Swaps in an antibody Fv against a mycobacterial phosphopantetheine-binding protein

The target is a phosphopantetheine-binding protein from Mycobacterium montefiorense.

Target sequence: MSENEIPQLTTDLEIDDLGLSSVQTLELLAYIEESADVSLSQHALMTVETIADLAALVSSTMSETS

Starting Fv, numbered sequentially along each chain: VH: QVQLVQSGAEVKKPGSSVKVSCKASGGSFSDLAISWVRQAPGQGLEWMGWILAFDGATNYAQKFQGRVIITADESSNTAYMELNSLKSEDTAVYYCAKNKRSAFGFIFGGPLLRFEIWGQGTMVTVSS VL: DIVLTQTPLSLPVSLGDQASISCRSSQSLLDDDGFVLFHWYLQKPGQSPKLLIYKVSNRASGVPDRFSGSGSGTDFTLKISRVEAEDLGVYFCSQVTHDSRATFGAGTKLELK

Predicted complex (target, then binder):
């Protein structure tokens, strides 16, 4: 679903509504970590509910490690 | 929609143990995070711990560490809470509750502890 | 442990009144990550608790808009603009730590005068 391009109609889209399997979720996380050169903690990932939440976490993590 | 049905009331003596069941229906059991919350008569709510059905990972409140064991049986879609070394102050209604799922939390961490769906409660009375 | 102190413990009202319930945390719930996991539950007589408000101010599915939550840091408030009979019961606040541990307030009983 999210491997190529995500239609960004709204940043409030719940990630859980994407219907990803556990394997697909791990692949998404690996893709994000490789693409942004970040390491996302499990604690921080627990609080992510929407696409906007995920983007904010990635952005803040990139700022910390650059 | 997920529904949670708990086992019936129990009367126990001090020093014994109790094991309360919580059967889930109406969804995928392996996707669930189940908490146990108790309420002594006339008192407030007290979170005891949670389990992730996916891999059996648990977290317990400090107060119950060493006395509570929370388990899940995927074949029967049932979570269990066992409380050992019962005392009279353990007399309470014990609830199971479904936590809000996080797409990432189920894989790597714990639930948001937002108790969205509750069982009907199980009264456990500890008396000599 | 984070202690949540609710006031009042009992709130007698007439139907149609506005009601306000306070929950104060022993520690600030806002951290550097900017997230606050703070919720309200309603337990009607003889029933299990039911989620009412999550993440401070978001109404759970099916909760009427006469319910509103607000607050930050240590002070949180639940308001009911016009109390109806179905709103009677005990209200509990809760908080959740980053390591997925929860505590509850002692409850506020909303009851008829």
């Amino acid at each position: 679903m999210s491997e190529n391009e995500i239609p960004q109609l709204t940043t409030d889209l719940e990630i859980d509504d994407l219907g990803l399997s556990s394997v697909q979720t791990l692949e998404l996380l690996a893709y994000i970590e490789e693409s942004a050169d970040v390491s996302l903690s499990q604690h921080a990932l627990m609080t992510v509910e929407t696409i906007a939440d995920l983007a904010a976490l990635v952005s803040s993590t990139m700022s910390e490690t650059s | 929609q997920v529904q949670l049905v708990q086992s019936g009331a129990e009367v126990k003596k001090p020093g014994s143990s109790v094991k309360v069941s919580c059967k889930a229906s109406g969804g995928s059991f392996s996707d669930l995070a189940i908490s146990w919350v108790r309420q002594a008569p006339g008192q407030g709510l007290e979170w005891m711990g949670w389990i992730l059905a996916f891999d059996g990972a648990t977290n317990y409140a400090q107060k119950f560490q060493g006395r509570v064991i929370i388990t899940a049986d995927e074949s029967s879609n049932t979570a269990y809470m066992e409380l050992n070394s019962l005392k009279s102050e353990d007399t309470a209604v014990y609830y199971c509750a479904k936590n809000k799922r996080s797409a990432f939390g189920f894989i790597f961490g714990g639930p948001l502890l937002r108790f969205e769906i509750w069982g009907q409660g199980t009264m456990v009375t500890v008396s000599s | 442990d984070i202690v949540l102190t609710q006031t009042p413990l009992s709130l007698p009202v007439s139907l149609g009144d506005q009601a306000s319930i306070s929950c104060r945390s022993s520690q600030s719930l806002l951290d550097d990550d900017g997230f606050v996991l703070f919720h309200w539950y309603l337990q009607k007589p003889g029933q299990s608790p039911k989620l009412l408000i999550y993440k401070v101010s978001n109404r759970a599915s099916g909760v009427p808009d006469r319910f509103s939550g607000s607050g930050s840091g240590t002070d949180f408030t639940l308001k009911i603009s016009r109390v109806e009979a179905e709103d009677l019961g005990v209200y509990f606040c809760s908080q959740v730590t980053h390591d997925s541990r929860a505590t509850f307030g002692a409850g506020t009983k909303l009851e008829l005068k």

All structures and changes in binding below are predictions, not measurements.

1. Heavy Ala103Leu, in CDR-H3, leaves predicted binding essentially unchanged. Alanine rests against target Ile15, whereas leucine reaches target Thr25, and heavy Ile107 loses its contact with target Leu26. The larger side chain seems only to trade one contact for another. The starting Fv remains the reference, the best design so far, on which each new swap is made.

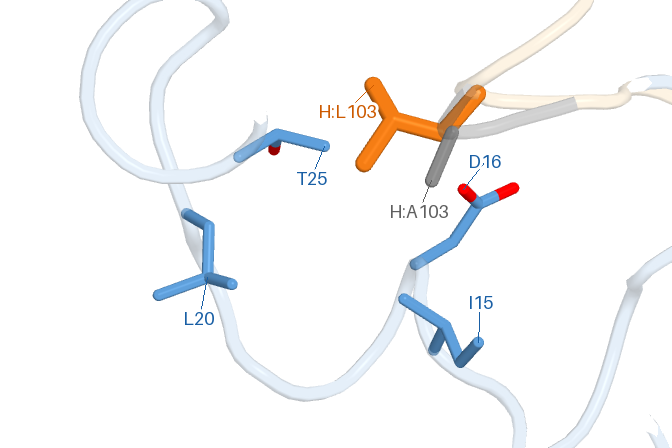
Heavy Ala103Leu near target Ile15, Asp16, Leu20 and Thr25, with the old side chain gray, the new one orange and target residues blue. In every panel, a dashed line is a polar contact in that particular model; the discussion ignores those that don't recur across predictions.

2. With heavy Ser102Leu, one position earlier, predicted affinity stays about level. Serine hydrogen-bonds to the backbone of target Met46, which a leucine side chain cannot do. The modelled arrangement with leucine is too uncertain to show why this costs so little. Serine stays.

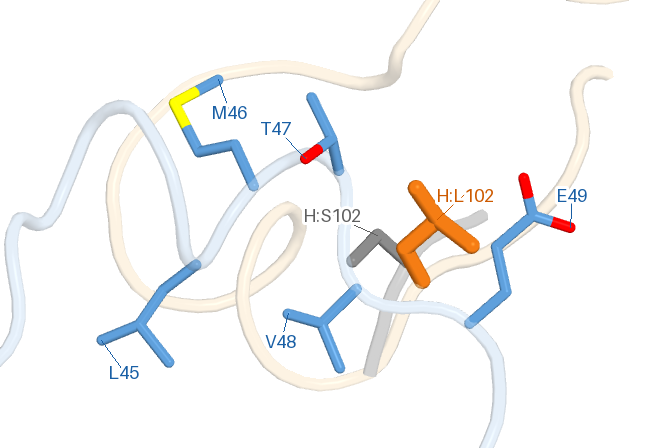
Heavy Ser102Leu beside the target stretch from Leu45 to Glu49.

3. Heavy Phe106Lys, also in CDR-H3, is predicted to improve binding greatly. Phenylalanine has no stable partner, while lysine forms a salt bridge with target Asp16. Heavy Ala103 now touches that aspartate too, although heavy Arg101 loses its bridge to it and heavy Phe104 leaves target Ile15 and Leu29. Turning an idle aromatic ring into a complementary charge apparently outweighs those losses. This becomes the reference.

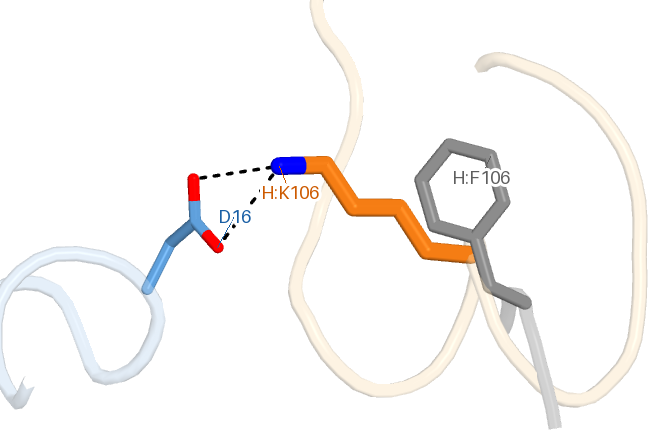
Heavy Phe106Lys with target Asp16.

4. Heavy Gly110Gln comes next in the same loop, and predicted affinity rises. Glycine only grazes target Met46, but glutamine has a side chain to lay against it. Heavy Leu112 also gains packing there, as does heavy Lys106 on target Asp16. Meanwhile, heavy Ser102 loses its hydrogen bond and heavy Phe108 comes away from target Leu26 and Leu29. Better coverage of the hydrophobic methionine may account for the gain. The swap is carried forward.

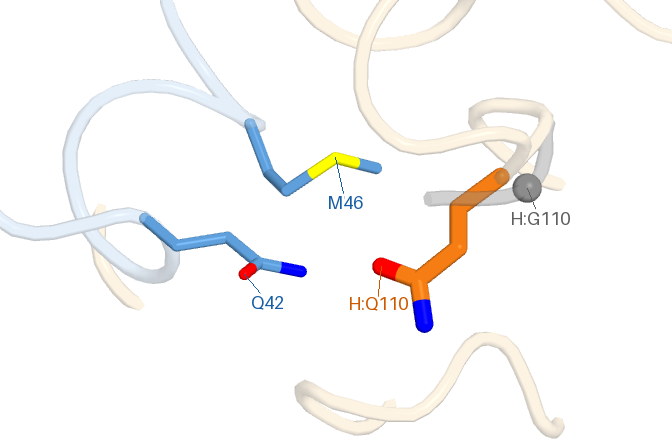
Heavy Gly110Gln with target Gln42 and Met46.

5. Heavy Ser102Arg is predicted to impair binding severely. In this reference, serine lightly brushes target Asp16, Val48 and Glu49. The nearby acids might seem to suit arginine, but no reliable placement emerges, so contacts cannot explain the drop. Size alone is a doubtful cause, since leucine is tolerated in the starting Fv. The swap is dropped.

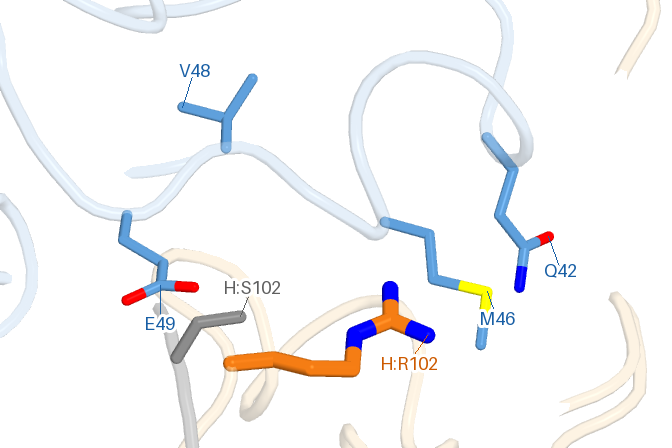
Heavy Ser102Arg amid target Gln42, Met46, Val48 and Glu49.

6. With heavy Phe108Val, in CDR-H3, predicted affinity falls sharply. Phenylalanine lies against target Gln42 and Leu45; valine keeps the glutamine but meets target Met46 in place of the leucine. The ring's reach and broad surface probably matter here. An unfavorable approach of light Asp33 to target Glu64 also disappears, without rescuing the design. Phenylalanine is kept.

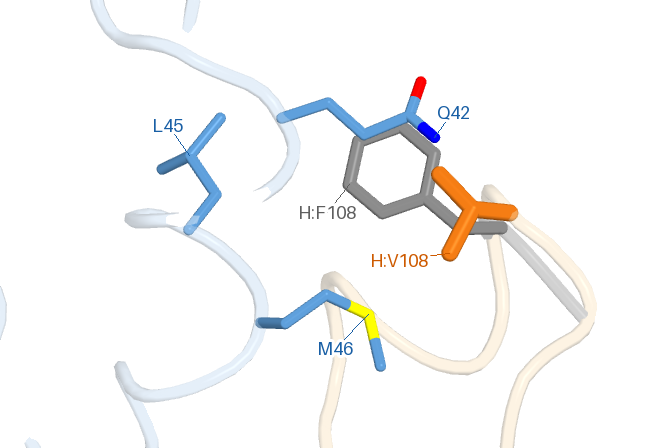
Heavy Phe108Val with target Gln42, Leu45 and Met46.

7. Heavy Leu112Gly, further along CDR-H3, reduces predicted binding. Leucine covers target Met46 and Glu49, whereas glycine hardly reaches the methionine. Heavy Lys100 picks up contact with target Glu49, but that seems not to replace the lost packing, and glycine may also loosen the loop. The reference stands.

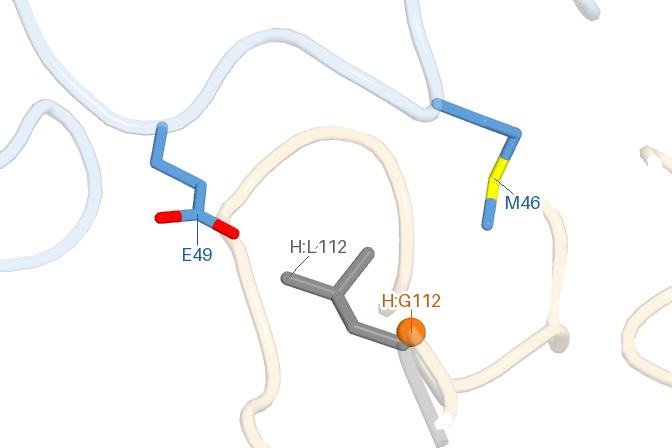
Heavy Leu112Gly with target Met46 and Glu49.

8. After light Phe35Leu, in CDR-L1, predicted binding is about the same. The ring only skims target His43 and Thr47, while leucine settles against target Ala44 and Thr47. The closer fit brings no evident benefit, and the swap is not kept.

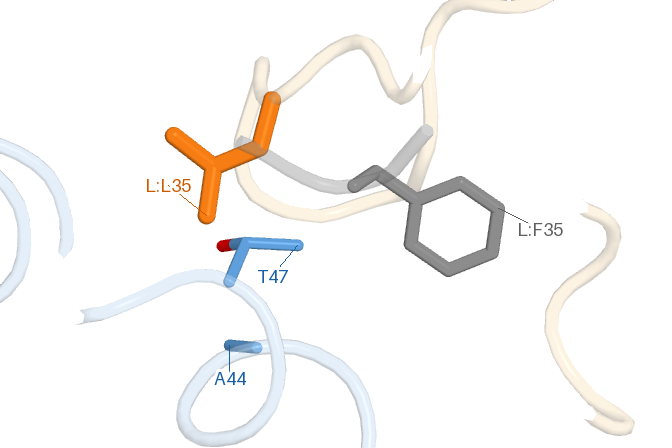
Light Phe35Leu near target Ala44 and Thr47, with the old binder overlaid on the new pose.

9. Heavy Phe54Gly/heavy Ile107Leu/light Phe35Tyr improves predicted binding. Heavy position 54, in CDR-H2, has no lasting target contact before or after. In CDR-H3, leucine covers target Ser22, Thr25 and Leu26, just as isoleucine does. In CDR-L1, tyrosine sits against target Thr47, which phenylalanine only skims. That is the clearest contact change, but leucine also meets this threonine in design 8 without benefit, and no single swap can be credited. All three enter the reference.

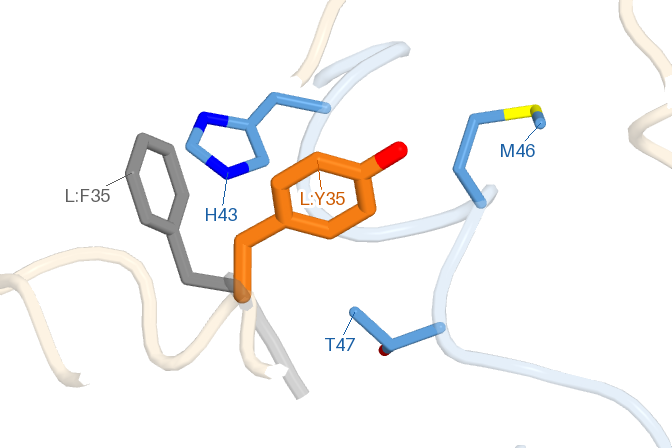
Light Phe35Tyr with target His43, Met46 and Thr47.

10. Heavy Phe104Arg, in CDR-H3, makes predicted affinity fall steeply. Phenylalanine nestles among target Thr25, Leu45, Val48 and Leu54, a mostly nonpolar patch. With arginine, the model settles on no dependable arrangement. A charged group is costly to bury among such residues, which is a plausible cause. The ring stays.

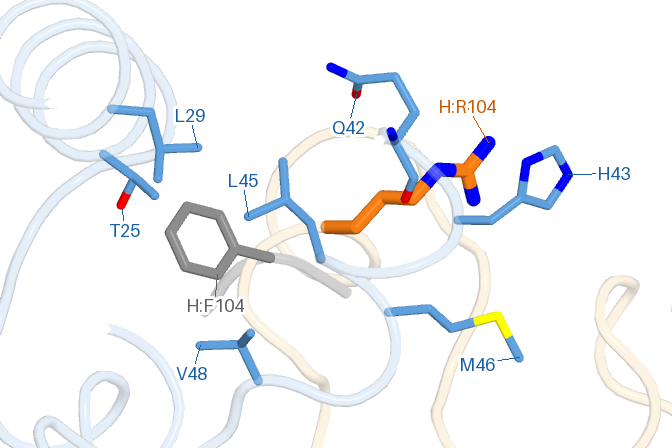
Heavy Phe104Arg with target residues including Thr25, Leu29, Leu45 and Val48.

11. Light Asp33Ser, in CDR-L1, makes little difference to predicted binding. Aspartate has no consistent contact in this reference, and serine only brushes target Ser41 and Ala44. The position appears peripheral, and the reference is retained.

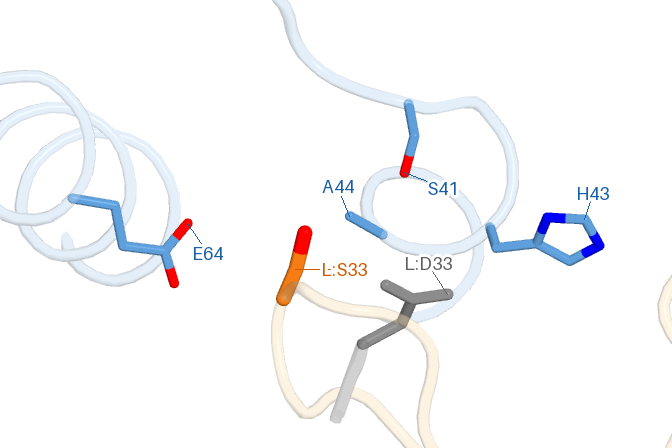
Light Asp33Ser with target Ser41, His43, Ala44 and Glu64.

12. For heavy Pro111Val/heavy Leu112Val/light Lys55Tyr, predicted binding is greatly reduced. In CDR-H3, position 111 grazes target Met46 either way, while shortening 112 gives up packing on target Met46 and Glu49. Light Lys55, in CDR-L2, forms salt bridges with target Glu49 and Asp53 and hydrogen-bonds to the backbone of target Thr47. Tyrosine leans on that threonine and hydrogen-bonds to the glutamate, but offers no charge. Heavy Lys106 also loses packing on target Asp16, and heavy Gln110 its hydrogen bond to target Gln42. Lost charge pairing and lost packing could both contribute. None of the swaps is kept.

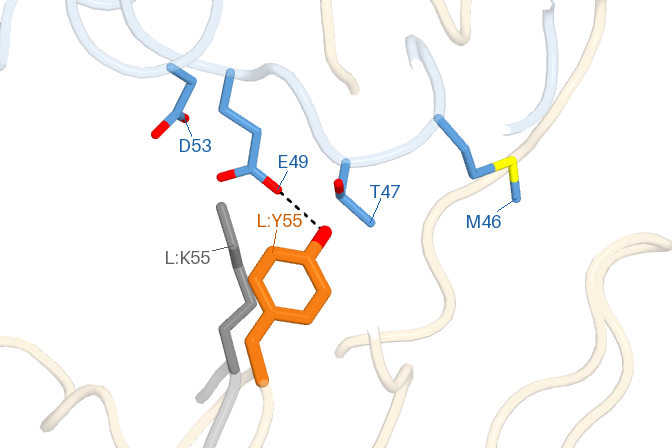
Light Lys55Tyr with target Met46, Thr47, Glu49 and Asp53.

13. Heavy Lys106Asn/light Asp33His/light Lys55Asn is predicted to impair binding strongly. Heavy Asn106 scarcely reaches target Asp16, and light Asn55 makes only a hydrogen bond to target Glu49, so the salt bridges of both lysines are gone. Heavy Arg101 regains its bridge to target Asp16, and light His33 finds target Ala44 and Leu57 where aspartate has no partner. Removing positive charge opposite an acidic surface is the likely problem, though the swaps cannot be weighed separately. The reference holds.

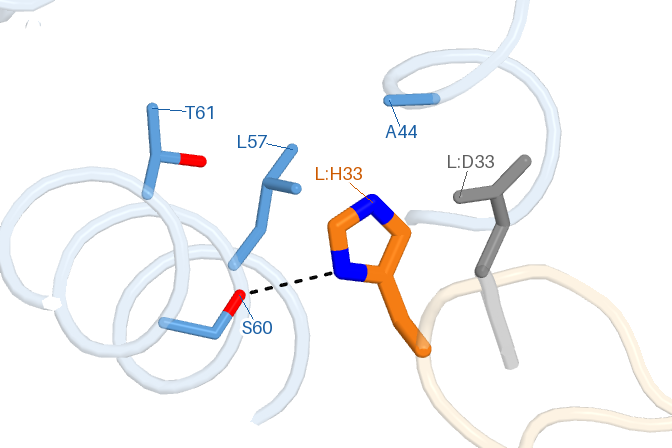
Light Asp33His near target Ala44, Leu57, Ser60 and Thr61, with the old binder superimposed on the new pose.

14. With light Asp33Asn, predicted binding is effectively unchanged. The neutral amide rests against target Leu57, a contact aspartate lacks. As with serine, removing this charge seems to matter little, so aspartate remains.

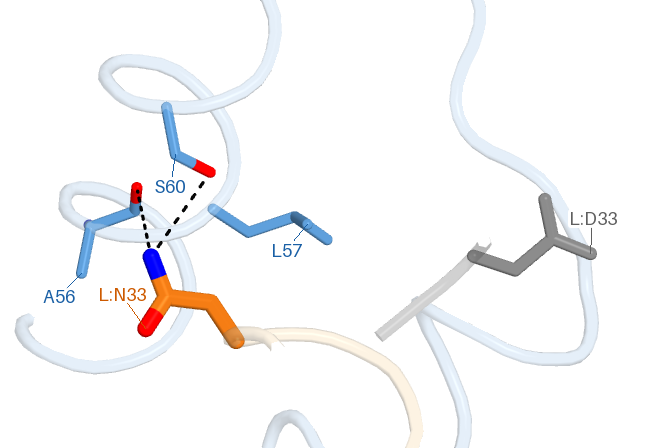
Light Asp33Asn near target Ala56, Leu57 and Ser60, with the old binder overlaid on the new pose.

15. Heavy Arg114Gly, near the end of CDR-H3, brings a large fall in predicted affinity. Arginine's salt bridge with target Glu49 vanishes, glycine makes no stable contact, and the binder shifts on the target. Heavy Lys106 loses packing on target Asp16, heavy Gln110 its hydrogen bond to target Gln42, and heavy Leu112 its contact with target Glu49. This suggests that the arginine helps position the whole loop, and it is kept.

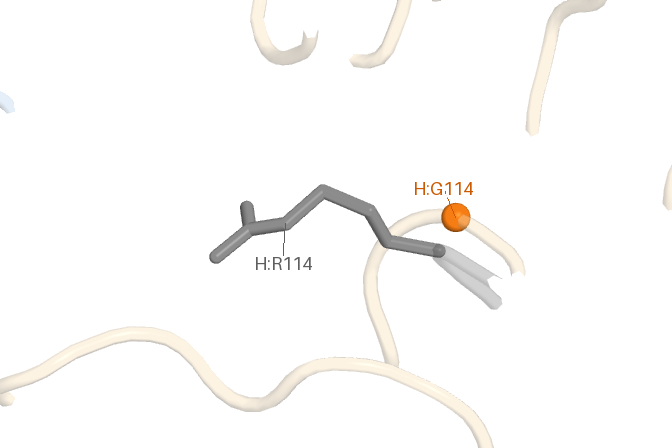
Heavy Arg114Gly, with the old binder overlaid on the new pose and no target residue near enough to be drawn.

The best overall is design 9, carrying heavy Phe54Gly/Phe106Lys/Ile107Leu/Gly110Gln and light Phe35Tyr. Its predicted binding is much improved over the start, and its interface is modelled with confidence.

Final Fv: VH: QVQLVQSGAEVKKPGSSVKVSCKASGGSFSDLAISWVRQAPGQGLEWMGWILAGDGATNYAQKFQGRVIITADESSNTAYMELNSLKSEDTAVYYCAKNKRSAFGKLFGQPLLRFEIWGQGTMVTVSS VL: DIVLTQTPLSLPVSLGDQASISCRSSQSLLDDDGYVLFHWYLQKPGQSPKLLIYKVSNRASGVPDRFSGSGSGTDFTLKISRVEAEDLGVYFCSQVTHDSRATFGAGTKLELK

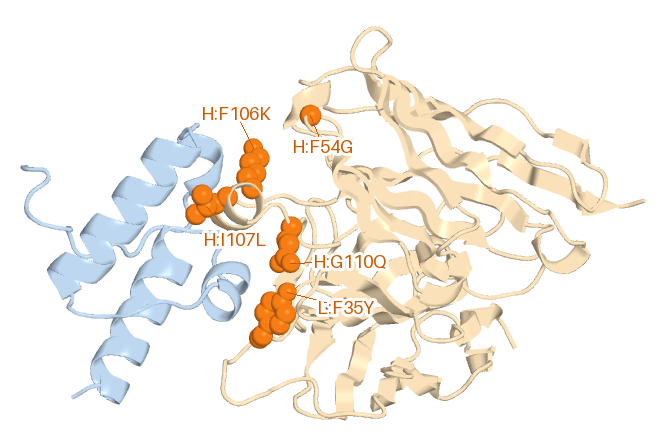
The final complex, with the target pale blue, the binder pale orange and side chains that differ from the start as orange spheres.

The predictions favor a CDR-H3 that lays substantial hydrophobic side chains on the target's helices. That means aromatic rings at heavy 104 and 108, both reaching target Leu45, an aliphatic residue at heavy 107 beside target Leu26, and leucine at heavy 112 over target Met46. Glutamine is preferred to glycine at heavy 110, where it meets target Gln42 and Met46. Light Tyr35 and His98 add contacts with target Thr47 and His43, respectively, though their individual value is unresolved.

Around this packing, the predictions favor positive charges paired with particular acids: heavy Lys106 with target Asp16, heavy Arg114 with target Glu49, and probably light Lys55, changed only in combinations, with target Glu49 and Asp53. Heavy Lys100 also pairs with target Glu14 but is untested. The predictions argue against removing the tested salt bridges, shrinking heavy 108 or 112, or placing arginine at heavy 102 or 104, and they show little return from leucine at heavy 103 or a small neutral residue at light 33.